# Nanobody mutations against ATP phosphoribosyltransferase

Target, ATP phosphoribosyltransferase (possibly a single domain): MKIVDIITESSTKLIANKKSWAEPDKRNDIQEIKTLLLAVIEARGKVLIDLNVHEKNLDAVIEALPAMKKPTVSKLYKSDYYAVETVISKNNINILIPKLKAMGAEDILELDISKIVH

Starting nanobody, numbered sequentially: QVQLQESGGGLVQAGGSLRLSCAASGRSISKAALGWYRQAPGKERELVATITPSGNQAYADSVRGRFTIARDNAKNTVYLQMNSLNPEDTAVYYCNADEYHEDIGDSLFYWGQGTQVTVSS

The predicted pose of the binder on its target:
Amino acid sequence: MKIVDIITESSTKLIANKKSWAEPDKRNDIQEIKTLLLAVIEARGKVLIDLNVHEKNLDAVIEALPAMKKPTVSKLYKSDYYAVETVISKNNINILIPKLKAMGAEDILELDISKIVH
Amino acid sequence: QVQLQESGGGLVQAGGSLRLSCAASGRSISKAALGWYRQAPGKERELVATITPSGNQAYADSVRGRFTIARDNAKNTVYLQMNSLNPEDTAVYYCNADEYHEDIGDSLFYWGQGTQVTVSS
Repeated sequence: MKIVDIITESSTKLIANKKSWAEPDKRNDIQEIKTLLLAVIEARGKVLIDLNVHEKNLDAVIEALPAMKKPTVSKLYKSDYYAVETVISKNNINILIPKLKAMGAEDILELDISKIVH
Repeated sequence: QVQLQESGGGLVQAGGSLRLSCAASGRSISKAALGWYRQAPGKERELVATITPSGNQAYADSVRGRFTIARDNAKNTVYLQMNSLNPEDTAVYYCNADEYHEDIGDSLFYWGQGTQVTVSS
């Protein structure tokens, strides 16, 4: 048996038969399974946050978000409001949501993510 | 790593004032969102005030107009000025820093040990 990758630090490993790993088609199948398993693990600690915010508060709310990558920002139809959407860590989400609300965020949704493939 | 230490808590009479300080060590807090939270006995921890790296401030409705958050990046410190205190403000007050870490693509939340504020009638 050959260790293909370490999926988590605890005790779970992805393993493959040595004969299967040596065969190109079976190796490709193992790699596809690895990609999907890692995508599930990557998604476990993350949520999609979706909120509305008035333009006067937009920059403050974006700055209060923990993600350094720029969120998706969309203007609402015939409105001074914007929708802001980004993926963030579940870690301390209960602390973050009150901060976003206090900064002027409204209609805050926390959505589960099934898989994340980079 | 960031270590946070609160000070300035104590016993104060209703209508009085108190200033909390939170000194950070280990790293500069200049890029961190900072905040104060409080927890009264039998209640959940709740936001009091927060301040962003650029200086944008927000307050819980219950303290708005009475409390002021400020940051001093040169001293690596965040403050909470509490005026017009009432017994409902009695709680343990916690300092918080929320710092984005590019190497993990996520934020880490740091907490102090807390400082007790008791407001007598």

All structures and binding outcomes here are computed predictions, not laboratory measurements.

## Trial 1

What is N56K likely to do to binding?

Prediction: Likely enhance it, so this variant becomes the current lead. In CDR2, asparagine packs against target A60 and hydrogen-bonds to target E63. Lysine keeps the packing and forms a salt bridge with E63, a charge pairing that plausibly explains the gain.

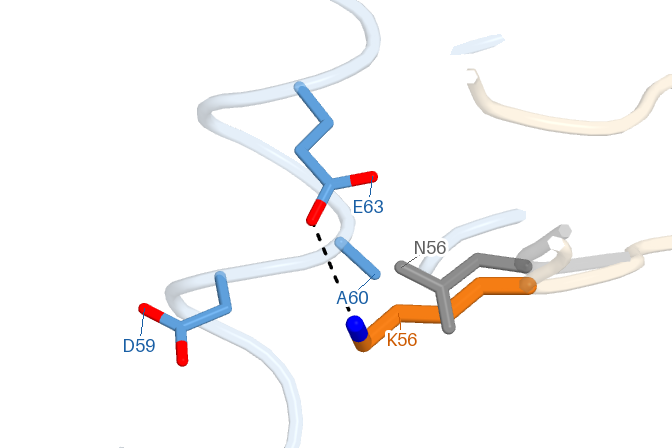
N56K near target D59, A60 and E63, with the old side chain gray, the new one orange and target residues blue. Throughout, dashed lines are the polar contacts of just the one model drawn; the text follows the consensus of the predictions, so the two can differ.

## Trial 2

Would dropping Q57V with F109L from the panel mean missing a better binder?

Prediction: No, modelled binding declines. CDR2 position 57 only grazes target M103 either way. In CDR3, F109 rests against target P66, N92 and I95, and the smaller leucine loses P66. That may be the cost, though the mutations are not separated.

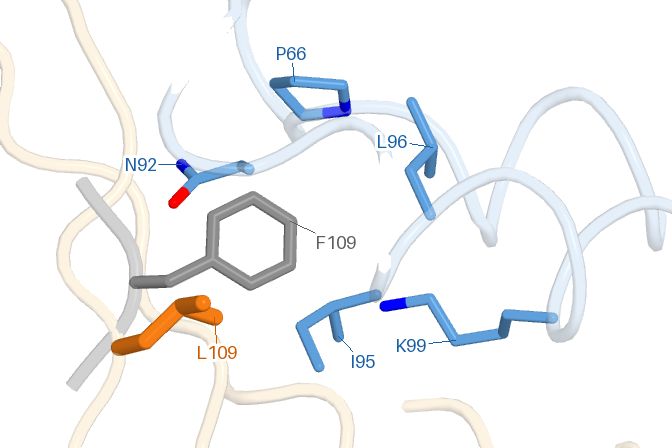
F109L with target P66, N92, I95, L96 and K99.

## Trial 3

Does the S54R, D106Y variant bind less well than the current lead?

Prediction: Yes, far less well, with no reliable placement on the target. Binder S54 hydrogen-bonds to target E63 through both backbone and side chain, while D106 in CDR3 only brushes the target. Arginine may be too long for serine's role, but either mutation could be responsible.

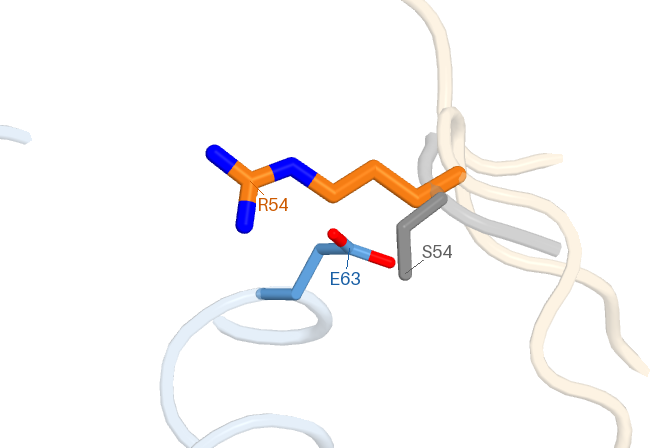
S54R beside target E63.

## Trial 4

Does Y100S improve recognition of the target?

Prediction: No, recognition worsens. This CDR3 tyrosine lightly touches target A67 and M68. Serine packs on A67, and the loop gains polar contacts with target K46 and N92, so the contacts do not readily explain the decline.

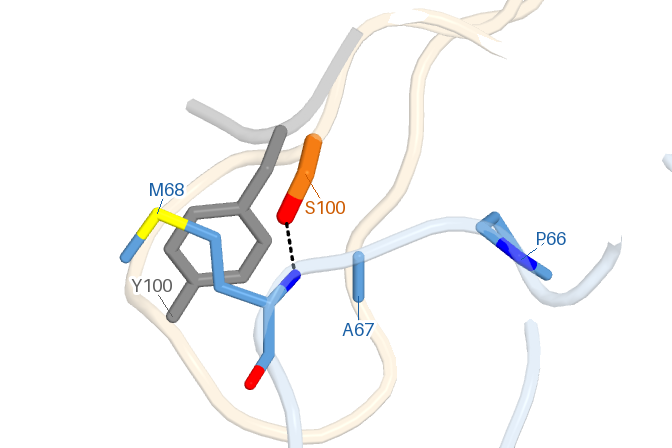
Y100S with target P66, A67 and M68.

## Trial 5

Would G105F with F109D outcompete the current lead?

Prediction: Plausibly not; they look evenly matched. In CDR3, G105 has no lasting contact, whereas phenylalanine packs on target H118 and its backbone hydrogen-bonds to target K46. Aspartate at 109 trades the ring's packing for a hydrogen bond to target N92. Gains and losses may cancel.

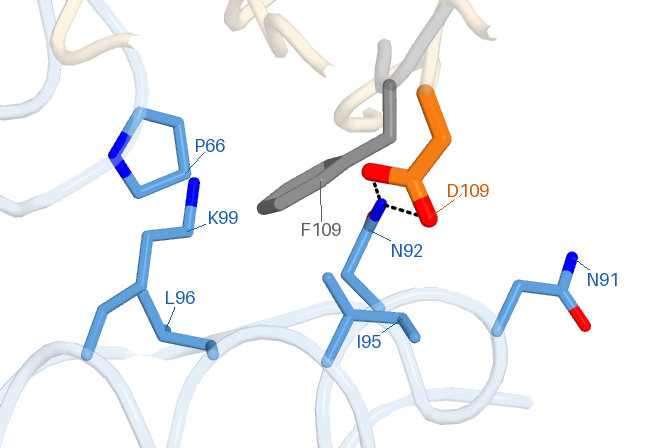
F109D with target P66, N91, N92, I95, L96 and K99.

## Trial 6

What is A58S likely to do to binding?

Prediction: Likely diminish it sharply, leaving no dependable docking arrangement. The CDR2 alanine sits against target A102 and M103. This nonpolar spot probably has little room for an added hydroxyl.

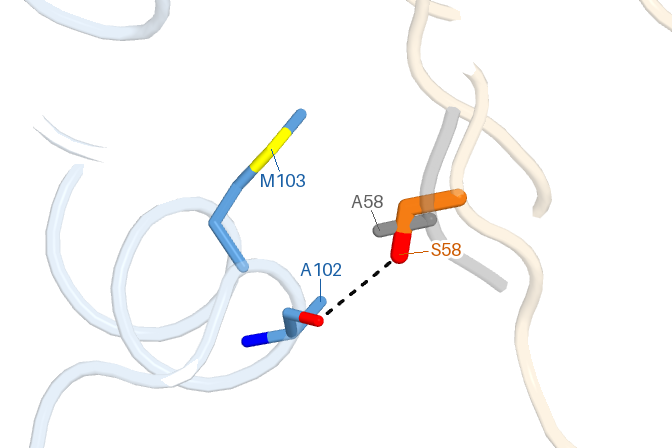
A58S beside target A102 and M103.

## Trial 7

Would leaving D98E out mean missing a better binder?

Prediction: No, it should bind about the same. Either acid at this CDR3 position forms a salt bridge with target K99, suggesting that length matters little. Nearby contacts shift, including loss of the hydrogen bond from framework Y37 to target I95's backbone.

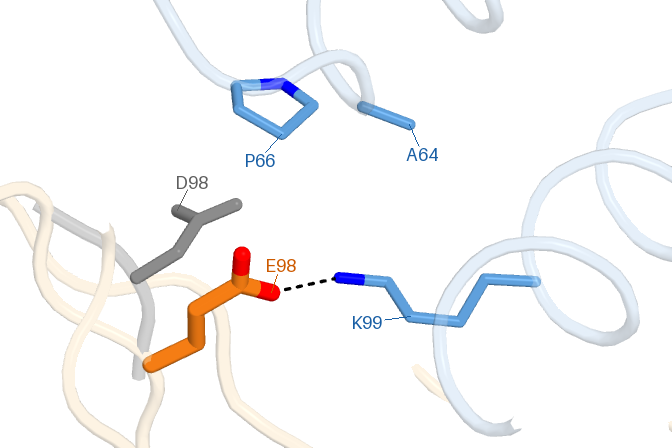
D98E with target A64, P66 and K99.

## Trial 8

Does the P53S, A58R variant bind less well than the current lead?

Prediction: Yes, much less well, and its position on the target is uncertain. In CDR2, P53 packs on target E63, and A58 on target A102 and M103. Crowding by arginine would fit the A58S result, though losing the rigid proline may contribute.

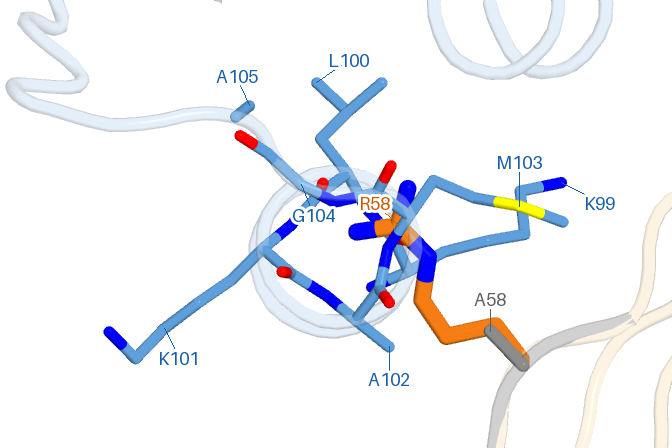
A58R laid onto the earlier design's pose, with target K99, L100, K101, A102, M103, G104 and A105.

## Trial 9

Does S107L with F109D improve recognition?

Prediction: No, recognition worsens. Leucine at CDR3 position 107 packs on target P66, as serine does. Aspartate at 109 gives up the ring's packing and hardly reaches target N92 and I95. Unlike in trial 5, there is no F105 that might compensate.

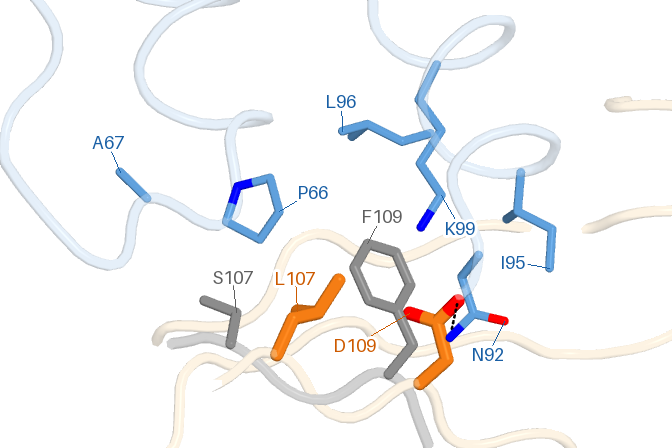
F109D and S107L with target P66, A67, N92, I95, L96 and K99.

## Trial 10

Would T50D with T52H outcompete the current lead?

Prediction: No, it would plausibly lose by a wide margin, with no convincing bound arrangement. In CDR2, T50 packs on target K99, while T52 hydrogen-bonds to target E63 and packs on E63 and M103. Burying a charge at 50 or a ring at 52 could disrupt this fit.

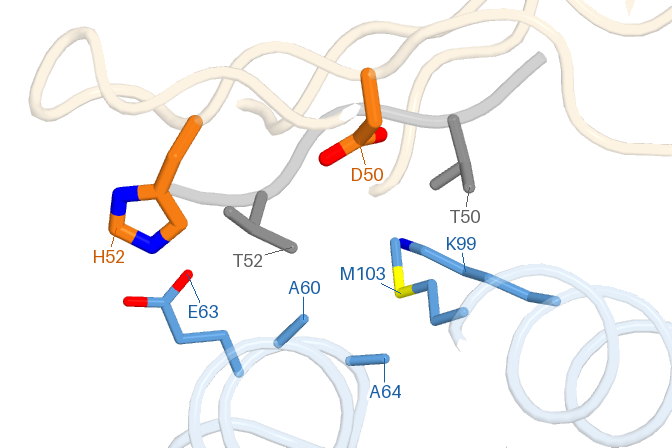
T52H and T50D with target A60, E63, A64, K99 and M103.

## Trial 11

What is K56Y with D98E likely to do to binding?

Prediction: Likely enhance it, and both mutations enter the current lead. Tyrosine gives up lysine's salt bridge but lies across target D59, A60 and E63, while binder E98 keeps the bridge to target K99. Since D98E alone changes little, the ring's broader packing probably supplies the gain.

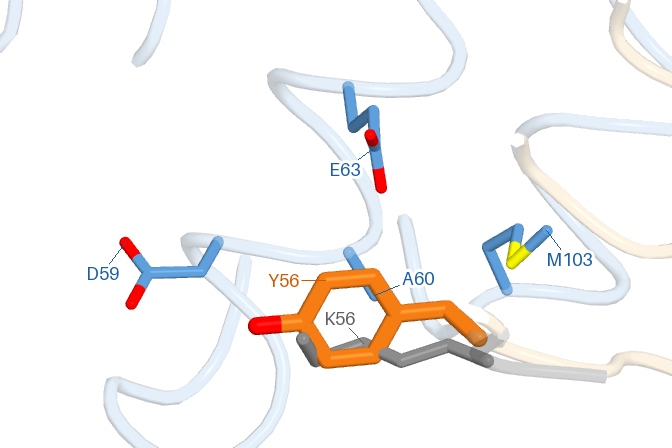
K56Y with target D59, A60, E63 and M103.

## Trial 12

Would skipping Y56F mean missing a better binder?

Prediction: No, expected binding is about the same. Phenylalanine covers target D59, A60 and E63 just as tyrosine does, so the hydroxyl appears dispensable.

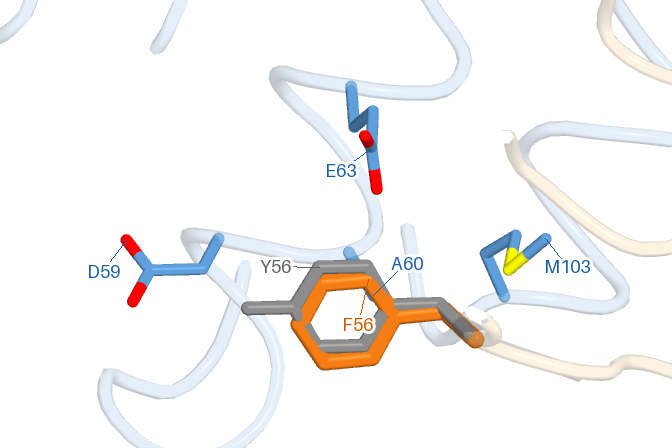
Y56F with target D59, A60, E63 and M103.

## Trial 13

Does the T50S, P53H variant bind less well than the current lead?

Prediction: No, about as well. Serine keeps threonine's packing on target K99, and histidine keeps proline's on target E63. Neither original side chain seems essential.

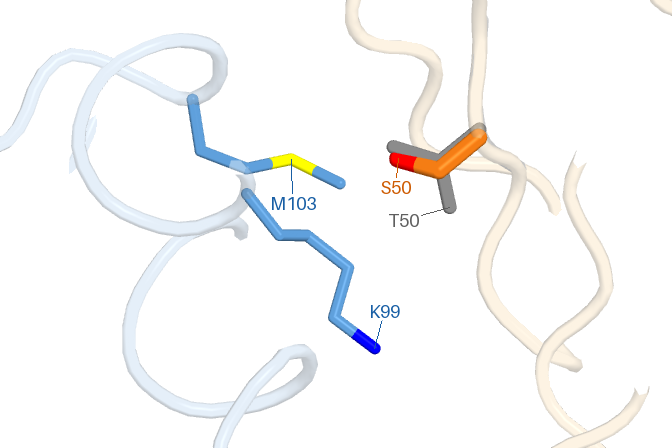
T50S beside target K99 and M103.

## Trial 14

Does Q57E improve recognition?

Prediction: No, recognition is essentially unaffected. Both glutamine and glutamate only skim target M103, so the new charge probably has little to interact with.

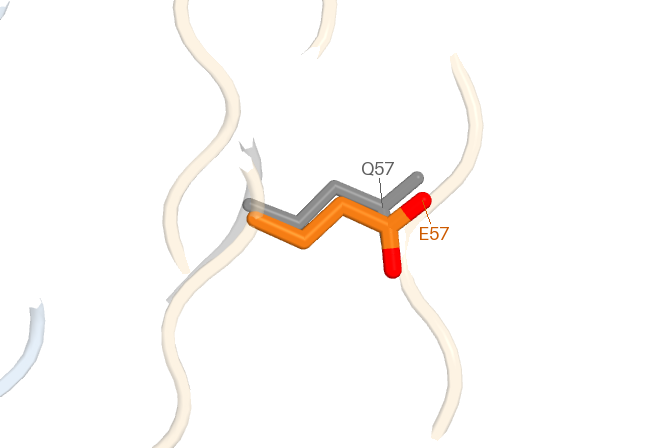
Q57E, with no target residue close enough to draw.

## Trial 15

Would A33I with A58G outcompete the current lead?

Prediction: Yes, plausibly it would, and this pair is carried forward. In CDR1, alanine scarcely reaches target K99, whereas isoleucine packs on target A64. Glycine at 58 sheds most contact with target A102 and M103, but binder Y59 gains a backbone-to-backbone hydrogen bond with A102, perhaps through closer approach. Either mutation or both may help.

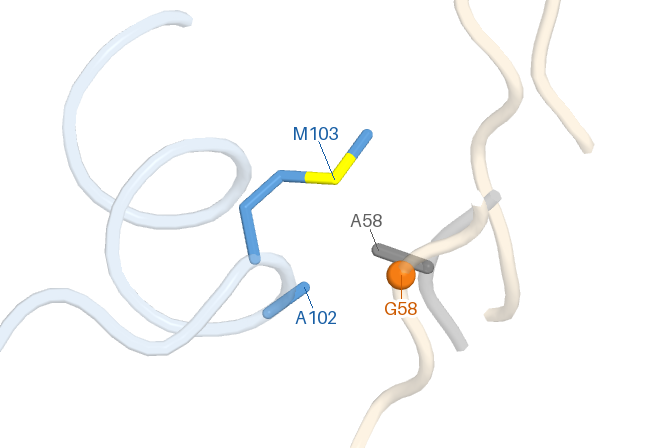
A58G beside target A102 and M103.

## Trial 16

What is Y56F with E102R likely to do to binding?

Prediction: Likely very little. Phenylalanine keeps tyrosine's packing and adds target M103. In CDR3, binder E102 packs on target M68, whereas arginine finds no steady partner, suggesting that this contact contributes little.

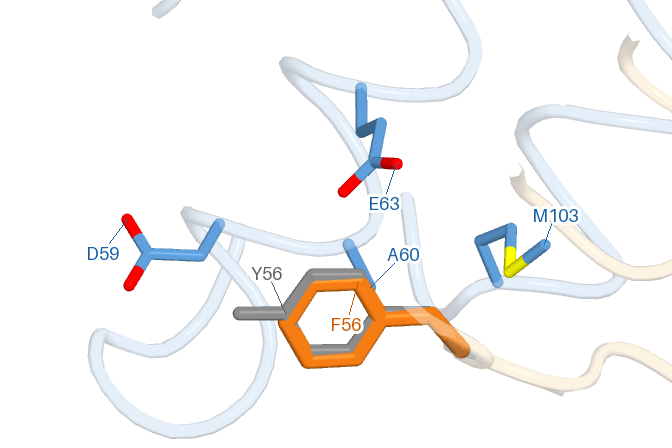
Y56F with target D59, A60, E63 and M103.

## Trial 17

Would omitting Y56F with Y100F mean missing a better binder?

Prediction: No, it should bind similarly. Both rings keep their contacts, 56 with target D59, A60 and E63, and 100 with target P66, A67 and M68. Neither hydroxyl seems necessary.

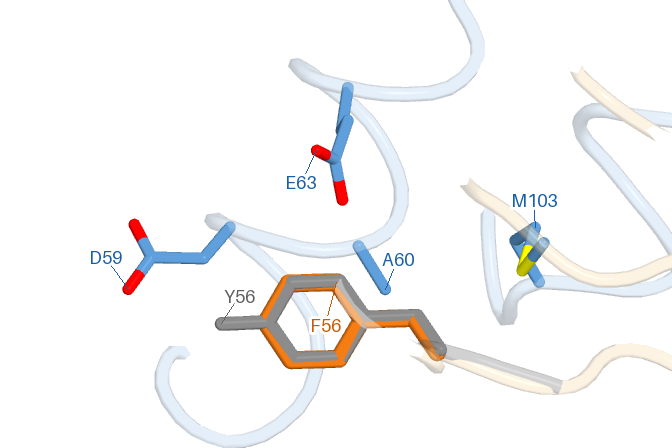
Y56F with target D59, A60, E63 and M103.

## Trial 18

Does the T52Y, Y100M variant bind less well than the current lead?

Prediction: Yes, far less well. Tyrosine at 52 packs on target E63, A64 and M103 but loses threonine's hydrogen bond to E63. Methionine at 100 shifts from target P66–M68 to A64–P66. Binder I33 and P53 lose their packing, and Y59 its backbone bond. Bulk at 52 may wedge the surfaces apart, although Y100M could share the blame.

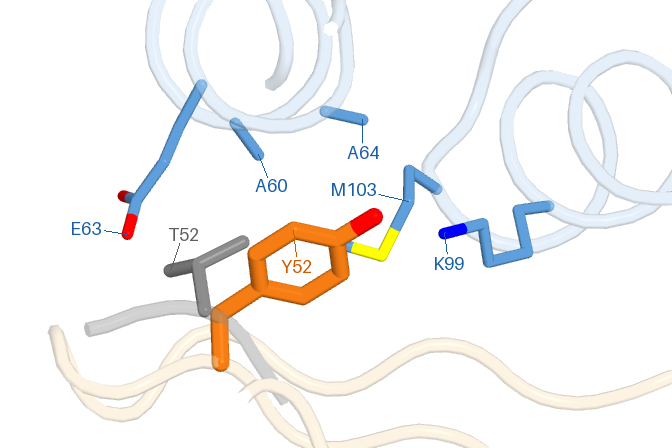
T52Y with target A60, E63, A64, K99 and M103.

## Trial 19

Does Y100F with E102R improve recognition?

Prediction: No, recognition is about unchanged. Phenylalanine preserves the packing on target P66, A67 and M68, while arginine again lets go of M68. The ring seems the more important contact.

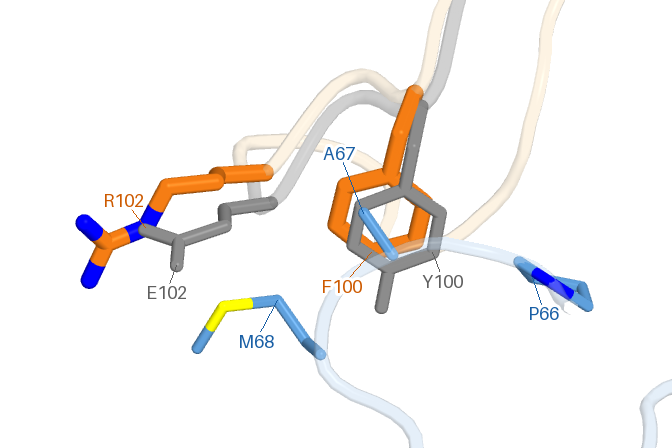
Y100F and E102R with target P66, A67 and M68.

## The best design

The design from trial 15 carries A33I, N56Y, A58G and D98E. It is predicted to bind far better than the start, with moderate confidence in its interface.

Final sequence: QVQLQESGGGLVQAGGSLRLSCAASGRSISKAILGWYRQAPGKERELVATITPSGYQGYADSVRGRFTIARDNAKNTVYLQMNSLNPEDTAVYYCNAEEYHEDIGDSLFYWGQGTQVTVSS

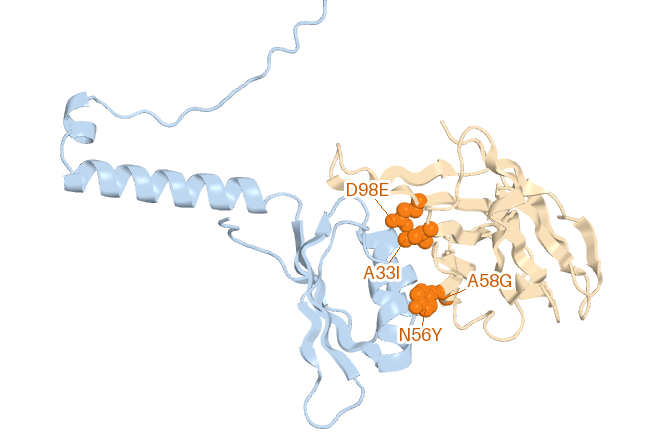
The final complex, with the target pale blue, the binder pale orange and side chains that differ from the start as orange spheres.

## What this target wants

The predictions favor a CDR2 built around target E63, with small hydroxyl side chains at binder 52 and 54 for hydrogen bonding and an aromatic ring at 56 across target D59, A60 and E63. They also favor isoleucine at binder 33, against target A64, together with glycine at 58, beside target A102 and M103.

In CDR3, the favored design has an acid at 98 for target K99, an aromatic ring at 100 on the target's P66–M68 loop, and phenylalanine at 109 against target N92 and I95. Binder positions 53, 57 and 102 tolerate some change.

The predictions argue against anything larger than alanine at binder 58 and against serine at 100. Bulk at 52 or 54 and replacement of F109 also look risky, though those mutations are only seen in pairs.